# Recognition of YciH by a Three-Digit Surface: A Helical Minibinder Case Study

The target is the bacterial stress response translation initiation inhibitor YciH, possibly as a single domain. The binder is a 92-residue helical minibinder.

Target sequence: MAKKGNSESRPVYCSEQGRLCPECGFAVGQCRCKDLRQSMVTTTDGIVRISYETKGRKGKGVTVVRNIPGDSAALKAITKKMKQLCGSGGVVKENAVEIQGDQRERLIPWLQQQGWTVKRVGG

Starting binder sequence: PSDEIIDLIIKEMYEVYLELRGDAEYPELSEEQFAWAFDRFLDEALEKYGDDFEGFRNETVEFFLLNDWISPSKVSRFENYIKEIYDKYINQ

Predicted starting complex, target first:
């Protein structure tokens, strides 16, 4: 069957997925940064960071909460509670929760009640 | 893409969301709720992956899965819709 002059060709471009991740060195399709990042978040410095951002189309404001400890399931559960507390829309992203509007004043005490140290960050 | 084009992308993606939510265990988002969330995601995804279909596709699938907007069983069909929308509005 197919003889392939298949000594190693350099695979850098052989798949779009053959590009190497600069963070972990694996192929992009086998990149482990997401898994490692989630694991490393669970060993956090213990500081939950909250900011208000107006960047984006039409200047819509969003409260961003980063570094909440836990895995994706915990983030989803926390986000549901935060949306209920604020009566606002919200989504989960990688290790961040976004809640529509400027919800910092309402969210900070609630986050502190969960046992976390909370720091306001600018922007 | 212009604001008009972005609004069209959001509207078409909402129709895809409605079509594919077939394991409907999660509450359906209104168009307004979906548009708010996807608009912000889309702005960031286009900035980072506007010239990188594979990155755009992967990030969009991940975002939908993370927020339970699509079940894993529908990912292949979702990817086809993403390609159609990308080719229609972003890659041209």
């Amino acid at each position: 069957m197919a003889k392939k002059g298949n000594s190693e060709s350099r695979p850098v471009y052989c798949s779009e997925q053959g590009r190497l991740c600069p963070e972990c060195g694996f192929a992009v399709g086998q990149c482990r940064c997401k898994d490692l990042r989630q694991s490393m978040v669970t060993t956090t410095d213990g500081i939950v960071r909250i900011s208000y951002e107006t960047k984006g189309r039409k200047g819509k404001g969003v409260t961003v909460v980063r570094n909440i400890p836990g895995d994706s399931a915990a983030l989803k559960a926390i986000t549901k509670k935060m949306k209920q507390l604020c009566g606002s829309g919200g989504v989960v992203k990688e290790n961040a929760v976004e809640i529509q509007g400027d919800q910092r004043e309402r969210l900070i005490p609630w986050l502190q009640q969960q046992g976390w140290t909370v720091k306001r960050v600018g922007g | 893409p212009s604001d008009e084009i972005i609004d069209l992308i959001i509207k078409e993606m909402y129709e895809v969301y409605l079509e594919l939510r077939g394991d409907a265990e999660y509450p359906e988002l209104s168009e307004e709720q979906f548009a708010w969330a996807f608009d912000r995601f889309l702005d960031e995804a286009l900035e980072k992956y506007g010239d990188d279909f594979e990155g755009f596709r992967n990030e969009t699938v991940e975002f939908f899965l993370l927020n339970d907007w699509i079940s894993p069983s529908k990912v292949s069909r979702f990817e086809n819709y993403i390609k159609e929308i990308y080719d229609k509005y972003i890659n041209q």

No structure or binding effect described here is measured; all are computed, with binding judged by how a model rates the interface.

## The site and the starting contacts

The target offers a mixed surface. A basic loop runs from Lys55 to Lys58, next to strand residues Gly90 to Lys93, while Glu94 and Glu98 add negative charge nearby. Phe26, Leu36 and Val62 are among its hydrophobic residues.

In the starting model, the binder's Asp3, Asp7 and Asp39 form salt bridges with target Arg57. Its Trp36 lies over Gly89, Gly90, Ile99 and Gln100, and its Arg40 pairs with Glu53 and Glu98. From helix 3, Phe63 covers Val91 and Lys93, and the side chain of Asn67 hydrogen-bonds to the backbone of Val92. Each variant below is compared with the template, the best design so far.

## Helix 1, helix 2 and the Arg57 loop

As long as p.Asp7Glu + p.Glu47Arg is included, the binder is predicted to underperform the template. In helix 1, Asp7 forms a salt bridge with target Arg57; Glu7 keeps the charge but makes no steady contact, and the pose shifts. Position 47, in helix 2, touches nothing before or after. The extra length of glutamate probably suits this spot poorly. The template stays unchanged.

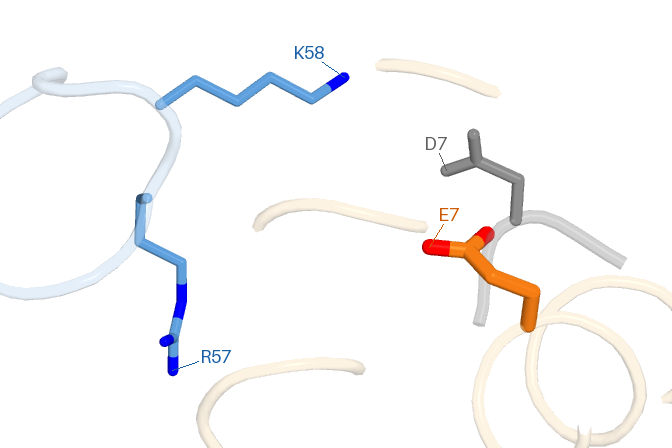
Close-up of p.Asp7Glu near target Arg57 and Lys58, with the old side chain gray, the new one orange and the target blue. Throughout, dashed lines are the polar contacts of just the one model drawn; the text counts only contacts that most of the models share.

For p.Pro72Glu + p.Asp87Glu, the model expects binding to hold at about the template's level. Both positions lie in helix 4, and neither the old nor the new side chains make steady contact with the target. The pose shifts, but the small effect is in keeping with substitutions away from the interface. The template is retained.

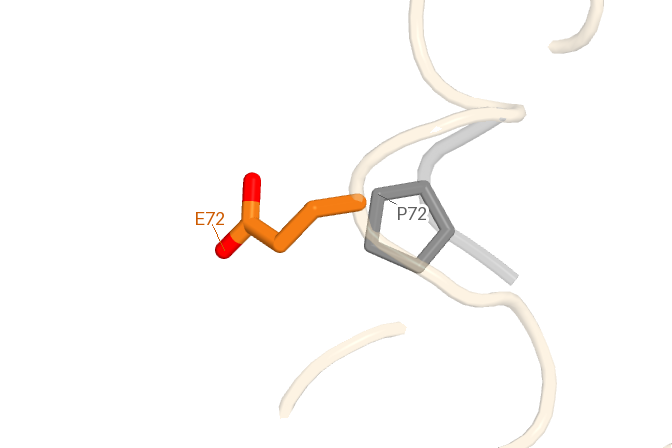
Close-up of p.Pro72Glu, with no target residue close enough to be drawn.

With p.Ile6Lys + p.Arg40Met + p.Glu47Ile + p.Glu54Lys in place, binding to the target is predicted to be weaker than for the template. Residue 6, in helix 1, packs against Arg57 either way. In helix 2, Arg40 has salt bridges with Glu53 and Glu98 and a side-chain hydrogen bond to the backbone of Lys55; Met40 only packs on Lys55 and Val62. Positions 47 and 54 make no steady contact. The likeliest reason is that uncharged methionine cannot answer the two glutamates. The template is kept.

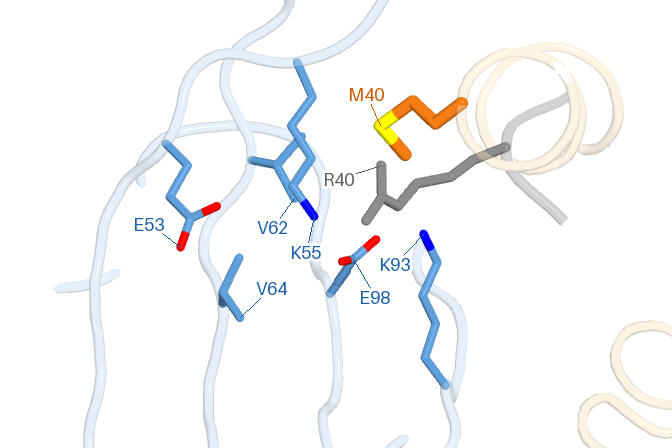
Close-up of p.Arg40Met among target residues Glu53, Lys55, Val62, Val64, Lys93 and Glu98.

## Helix 3 and the hydrophobic surface

The binder carrying p.Ile6Met + p.Gly55Leu + p.Glu62Ile + p.Ser76Lys is predicted to outperform the template in binding the target. In helix 3, Glu62 sits close to the like-charged Glu94, whereas Ile62 packs on Phe26. Met6 still packs on Arg57, and residues 55 and 76 touch nothing. Elsewhere, Leu66 gains packing on target Leu36. Replacing a repelled charge with a hydrophobic side chain may help, though the four substitutions are not separated. This variant becomes the template.

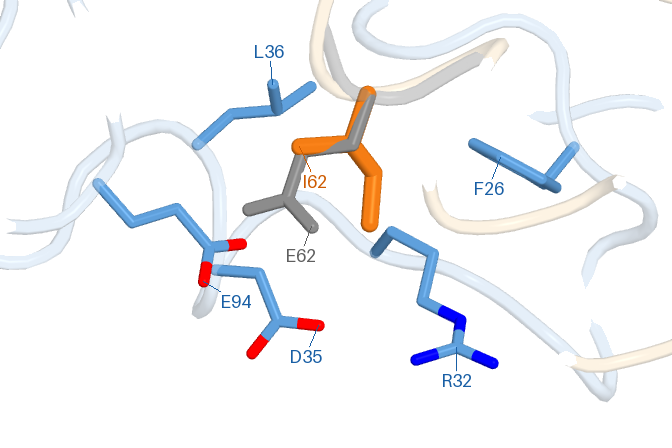
Close-up of p.Glu62Ile, the old binder laid onto the new pose, with target Phe26, Arg32, Asp35, Leu36 and Glu94.

Our calculations indicate that p.Phe63Val + p.Leu65Ala + p.Asn67Gln strongly disfavors complex formation with the target. All three positions are in helix 3. In the template, Phe63 packs on Val91 and Lys93, Leu65 on Leu36, and Asn67 on Val91 and Val92, with its side chain also hydrogen-bonded to the Val92 backbone. The model places the new complex too uncertainly for its contacts to be read. Loss of hydrophobic bulk at 63 and 65 is a plausible cause. The template stands.

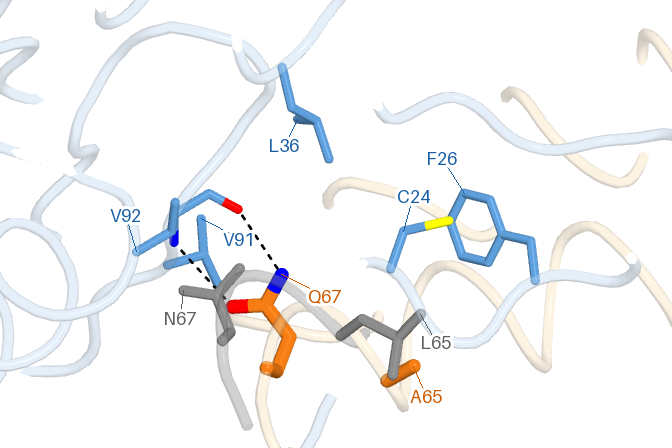
Close-up of p.Leu65Ala and p.Asn67Gln near target Cys24, Phe26, Leu36, Val91 and Val92.

The predicted effect of p.Ile62Arg + p.Phe63Trp + p.Leu66Val on binding, judged against the template, is a large reduction. These helix 3 residues pack on Phe26, on Val91 and Lys93, and on Leu36, respectively. Again no dependable pose emerges, so the replacements' contacts are unknown. Arginine in place of isoleucine probably costs hydrophobic packing, but its share cannot be isolated. The template is unchanged.

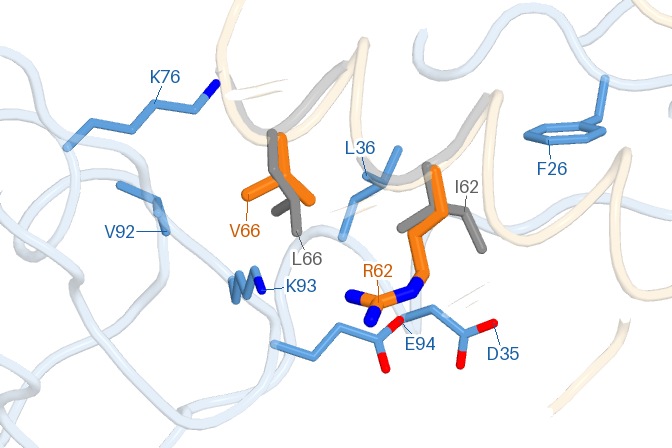
Close-up of p.Ile62Arg and p.Leu66Val, the variant laid onto the earlier design's pose, with target Phe26, Asp35, Leu36, Lys76, Val92, Lys93 and Glu94.

As long as p.Asp3Leu + p.Asp43His + p.Leu66Lys is included, the binder is predicted to fall far behind the template. Asp3, in helix 1, has a salt bridge with Arg57; Asp43, in helix 2, makes no steady contact; Leu66 packs on target Leu36. The variant's own pose is unreliable. Neutral leucine cannot replace the charge pairing at position 3, which may be part of the loss. The template carries on.

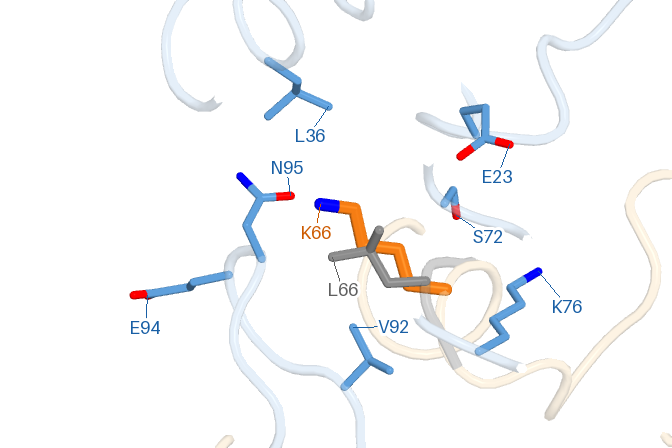
Close-up of p.Leu66Lys near target Glu23, Leu36, Ser72, Lys76, Val92, Glu94 and Asn95.

## Position 66 and the charged rim

For p.Met6Ile + p.Ala37Gly + p.Leu66Met, the model expects binding to rise. Position 6 packs on Arg57 as before, and position 37, in helix 2, has only a marginal contact with Val91 either way. Leu66 packs on target Leu36 alone; Met66 also reaches Ser72 and Lys76. In helix 2, Lys48 gains a salt bridge with Glu94, and the backbone of Arg40 a hydrogen bond to Lys93. Methionine's greater length probably explains its wider reach. This variant is the new template.

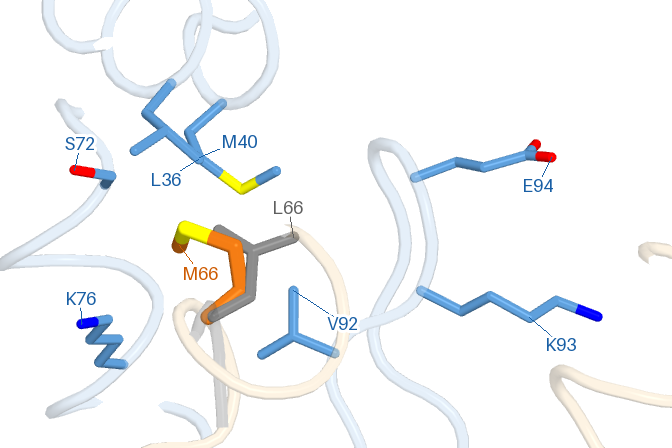
Close-up of p.Leu66Met near target Leu36, Met40, Ser72, Lys76, Val92, Lys93 and Glu94.

With p.Leu18Glu + p.Ile62Glu + p.Phe63Met + p.Met66Ile in place, binding to the target is predicted to be far weaker than for the template. Position 18, in helix 1, makes no steady contact. In helix 3, Ile62 packs on Leu36 but Glu62 touches nothing; Met63 keeps Val91 but not Lys93; Ile66 trades Leu36, Ser72 and Lys76 for Val92. The pose shifts, and the Lys48 salt bridge goes. A charged glutamate is presumably a poor substitute for hydrophobic packing at 62. The template remains.

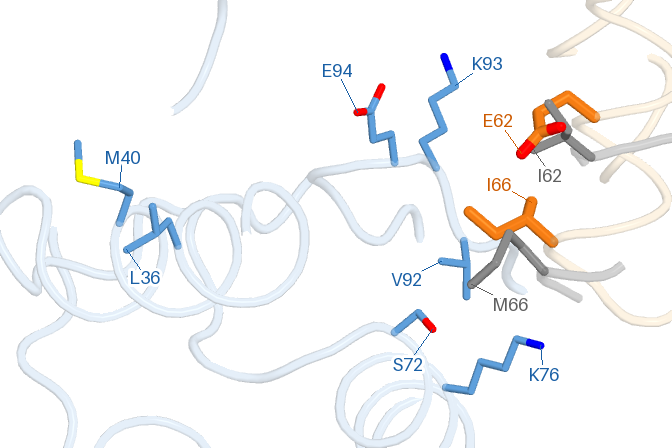
Close-up of p.Met66Ile and p.Ile62Glu near target Leu36, Met40, Ser72, Lys76, Val92, Lys93 and Glu94.

The binder carrying p.Asp3Lys + p.Glu44Ala is predicted to underperform the template in binding the target. Asp3 pairs with Arg57, while Lys3 makes no steady contact. In helix 2, Glu44 forms a salt bridge with Lys93 despite lying near Glu94; Ala44 has only marginal contact with either. Asp7 also loses a salt bridge with target Lys58. The shared theme is probably the removal of negative charge facing basic residues. The template is retained.

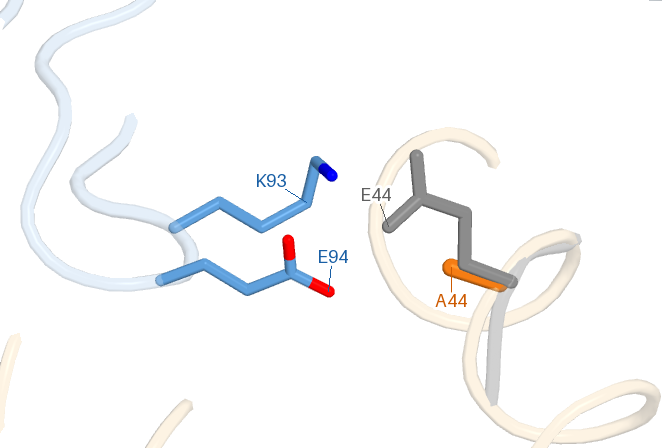
Close-up of p.Glu44Ala, the old binder laid onto the new pose, with target Lys93 and Glu94.

Our calculations indicate that p.Trp36Phe + p.Asp43Trp + p.Met66Gln disfavors complex formation with the target. In helix 2, Phe36 keeps Val62, Gly89, Gly90, Ile99 and Gln100 but loses Val91 and Glu98. Trp43 gains packing on Gly56 and Arg57, where Asp43 has only marginal contact. In helix 3, Gln66 exchanges Leu36, Ser72 and Lys76 for Val92. The smaller ring at 36 likely covers less surface, and the new tryptophan does not make up the overall deficit. The template stays.

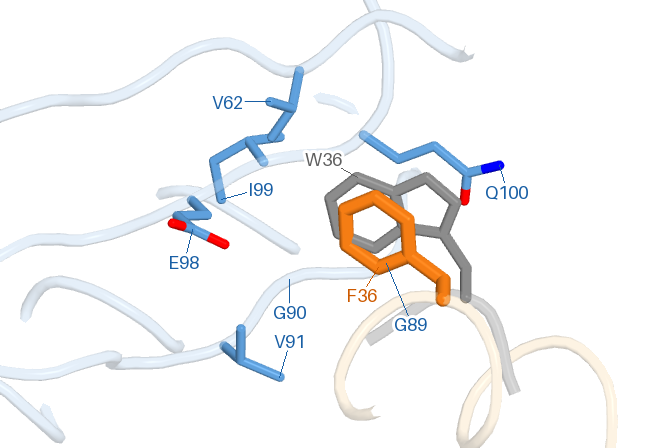
Close-up of p.Trp36Phe against target Val62, Gly89, Gly90, Val91, Glu98, Ile99 and Gln100.

The predicted effect of p.Glu54Ile + p.Ile62Leu + p.Met66Leu + p.Lys76Asp on binding, judged against the template, is a reduction. Position 54 is contact-free, and residue 62 packs on Leu36 in either form. Leu66 exchanges Leu36, Ser72 and Lys76 for Val92. In helix 4, the binder's Lys76 packs on target Leu20, but Asp76 makes no steady contact. Leucine's shorter reach at 66 may contribute, although 76 changes too. The template is kept.

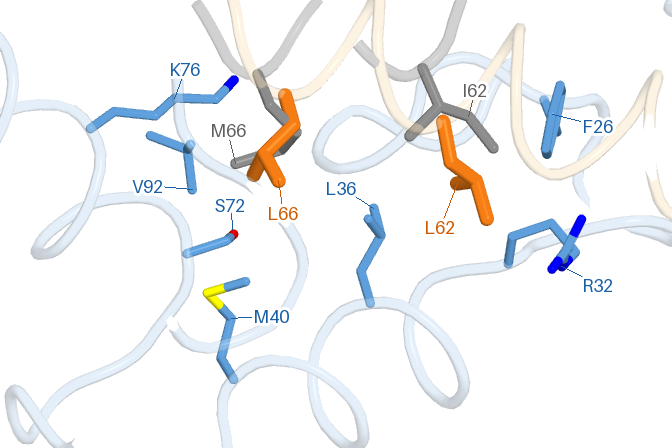
Close-up of p.Met66Leu and p.Ile62Leu near target Phe26, Arg32, Leu36, Met40, Ser72, Lys76 and Val92.

## Helix 2, helix 3 and the following loop

As long as p.Tyr26Gly + p.Glu44Asp is included, the binder is predicted to outbind the template. Position 26 lies in a loop and makes no steady contact in either form. Asp44, like Glu44, pairs with Lys93 and sits near Glu94. The pose shifts: Tyr49 gains a hydrogen bond to Glu94 and Met66 packs on Val92, while Met66 loses Leu36 and Trp36 loses Glu98. With gains and losses mixed, the contacts do not settle the cause. This variant becomes the template.

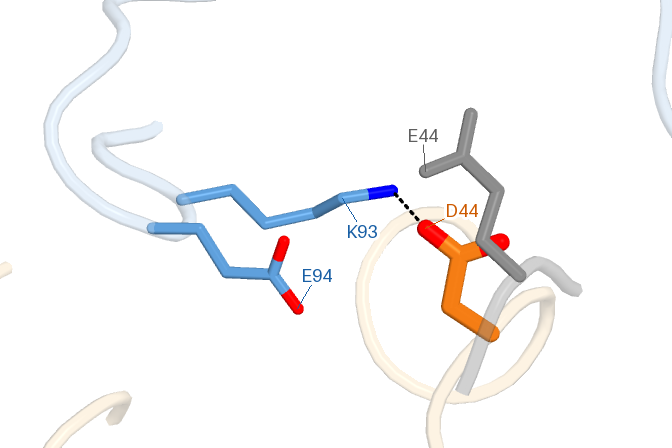
Close-up of p.Glu44Asp near target Lys93 and Glu94.

For p.Asp44Glu + p.Arg57Lys + p.Leu65Ile + p.Met66Ile, the model expects binding to fall sharply. Residue 44 keeps its contacts, and the binder's own residue 57, in helix 3, has none. Leu65 gives up a backbone hydrogen bond to Lys76 as Ile65 packs on Cys24 and Leu36; Ile66 keeps Val92 and gains Leu36 but loses Ser72 and Lys76. The Tyr49 hydrogen bond also disappears. Since several packing contacts are gained, the contact changes alone do not explain so large a drop. The template is unchanged.

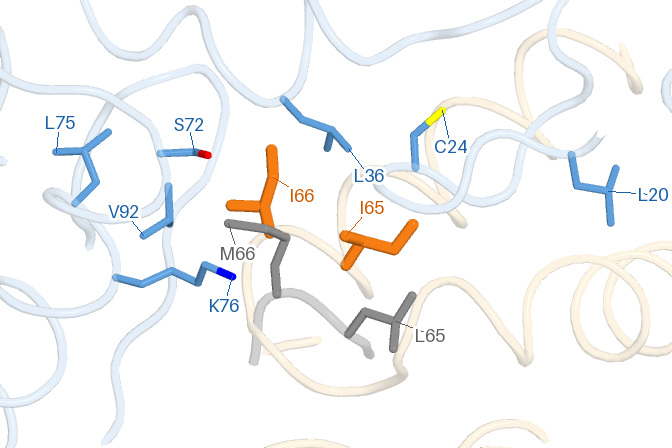
Close-up of p.Met66Ile and p.Leu65Ile near target Leu20, Cys24, Leu36, Ser72, Leu75, Lys76 and Val92.

With p.Phe63Asp + p.Asp68Ala in place, binding to the target is predicted to be far weaker than for the template. Phe63 packs on Val91 and Lys93, and Asp68, in the loop after helix 3, forms a salt bridge with target Lys76. Neither replacement makes steady contact. The pose shifts, and Met66 loses Val92. The pair probably removes both a hydrophobic anchor and a charge pairing, without showing which matters more. The template stands.

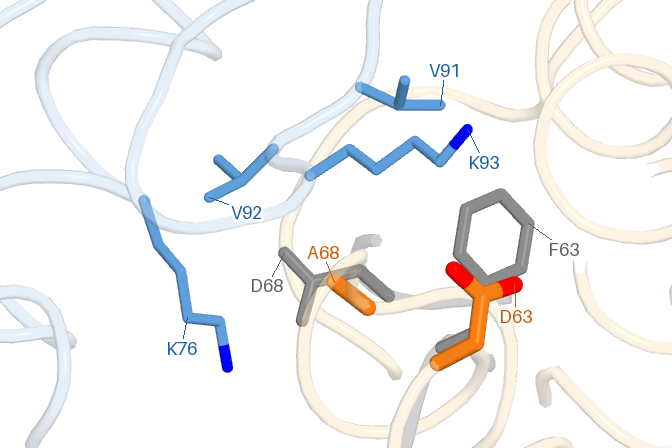
Close-up of p.Phe63Asp and p.Asp68Ala near target Lys76, Val91, Val92 and Lys93.

The binder carrying p.Asp3Tyr + p.Arg40Lys is predicted to underperform the template by a wide margin in binding the target. Tyr3 still packs on Arg57 but loses the salt bridge. Lys40 keeps its packing on Val62 and its backbone hydrogen bond to Lys93, yet loses the salt bridge with Glu98. The pose shifts, bringing the binder's Arg57 close to the like-charged target Arg32. Lost charge pairing at both positions is the likeliest reason. The template carries on.

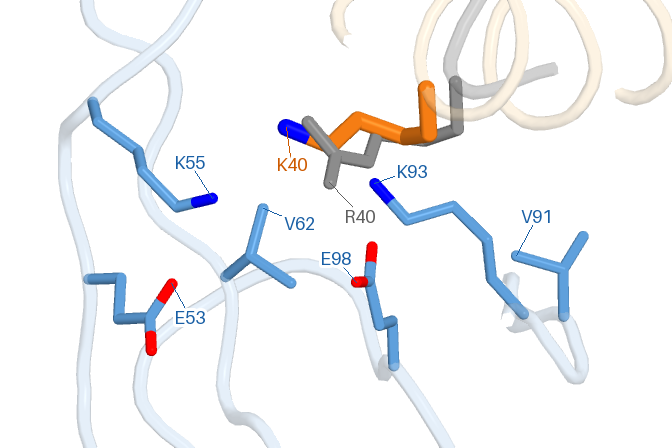
Close-up of p.Arg40Lys near target Glu53, Lys55, Val62, Val91, Lys93 and Glu98.

Our calculations indicate that p.Glu59Tyr + p.Ile62Asn + p.Phe63Trp strongly disfavors complex formation with the target. All three helix 3 replacements make contacts: Tyr59 hydrogen-bonds to Glu94; Asn62 loses Phe26 but packs on Gly25, its side chain hydrogen-bonding to the Pro22 backbone; Trp63 keeps Val91 and Lys93 and adds a side-chain hydrogen bond to the Val92 backbone. However, the pose shifts and Asp44 loses its salt bridge with Lys93. That loss may contribute, but the contacts do not fully account for the result. The template is retained.

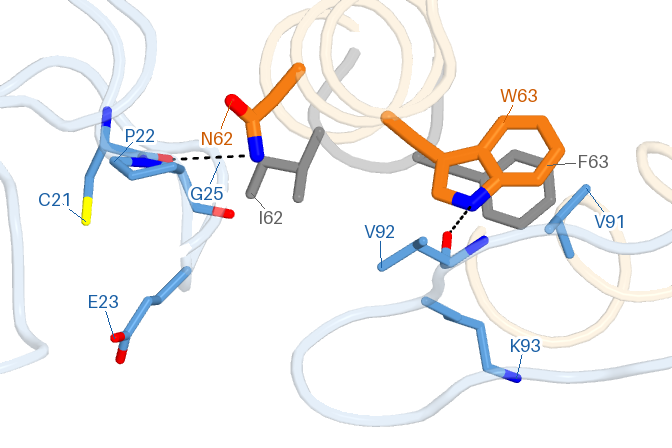
Close-up of p.Phe63Trp and p.Ile62Asn near target Cys21, Pro22, Glu23, Gly25, Val91, Val92 and Lys93.

## The complete complex

The best design overall is the variant that introduced p.Tyr26Gly + p.Glu44Asp. Relative to the start, it carries p.Tyr26Gly + p.Ala37Gly + p.Glu44Asp + p.Gly55Leu + p.Glu62Ile + p.Leu66Met + p.Ser76Lys, and its predicted binding is far better.

Final binder sequence: PSDEIIDLIIKEMYEVYLELRGDAEGPELSEEQFAWGFDRFLDDALEKYGDDFELFRNETVIFFLMNDWISPSKVKRFENYIKEIYDKYINQ

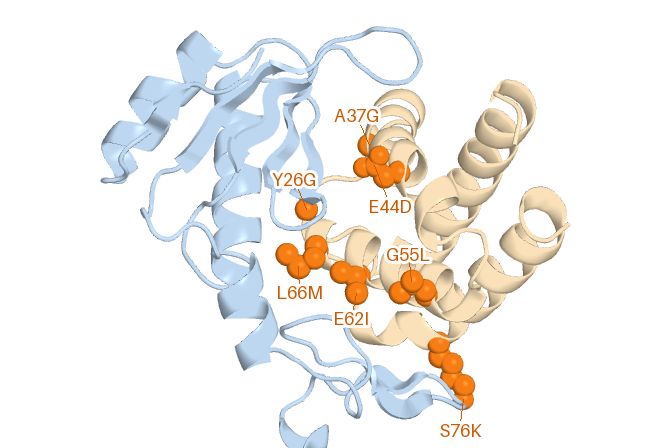
The whole final complex, target pale blue and binder pale orange, with side chains that differ from the start as orange spheres.

## What this target wants from a binder

The predictions favor negative charge facing the Arg57 loop. Asp3 and Asp7 supply it, and every variant that replaces either one is predicted to be weaker, always alongside other substitutions. Position 6 accepts isoleucine or methionine. On helix 2, they favor a broad aromatic at 36, arginine at 40 to meet Glu98, and an acid at 44 to meet Lys93; aspartate and glutamate make the same contacts there.

On helix 3, the predictions favor phenylalanine at 63, over Val91 and Lys93. Valine, methionine, tryptophan and aspartate all appear in much weaker variants, though never alone. Position 62 favors a hydrophobic residue near Phe26 and Leu36: arginine, glutamate and asparagine accompany large losses, while leucine keeps the packing in a weaker variant. Position 66 favors methionine over the valine, isoleucine, leucine, lysine and glutamine tried, again only in combinations. Leu65, Asn67 and Asp68 are best kept, on similarly confounded evidence.

What to avoid, then, is charge within the hydrophobic patch, loss of acids opposite basic residues, and the assumption that a new contact must improve binding. Single substitutions would be needed to assign these effects firmly.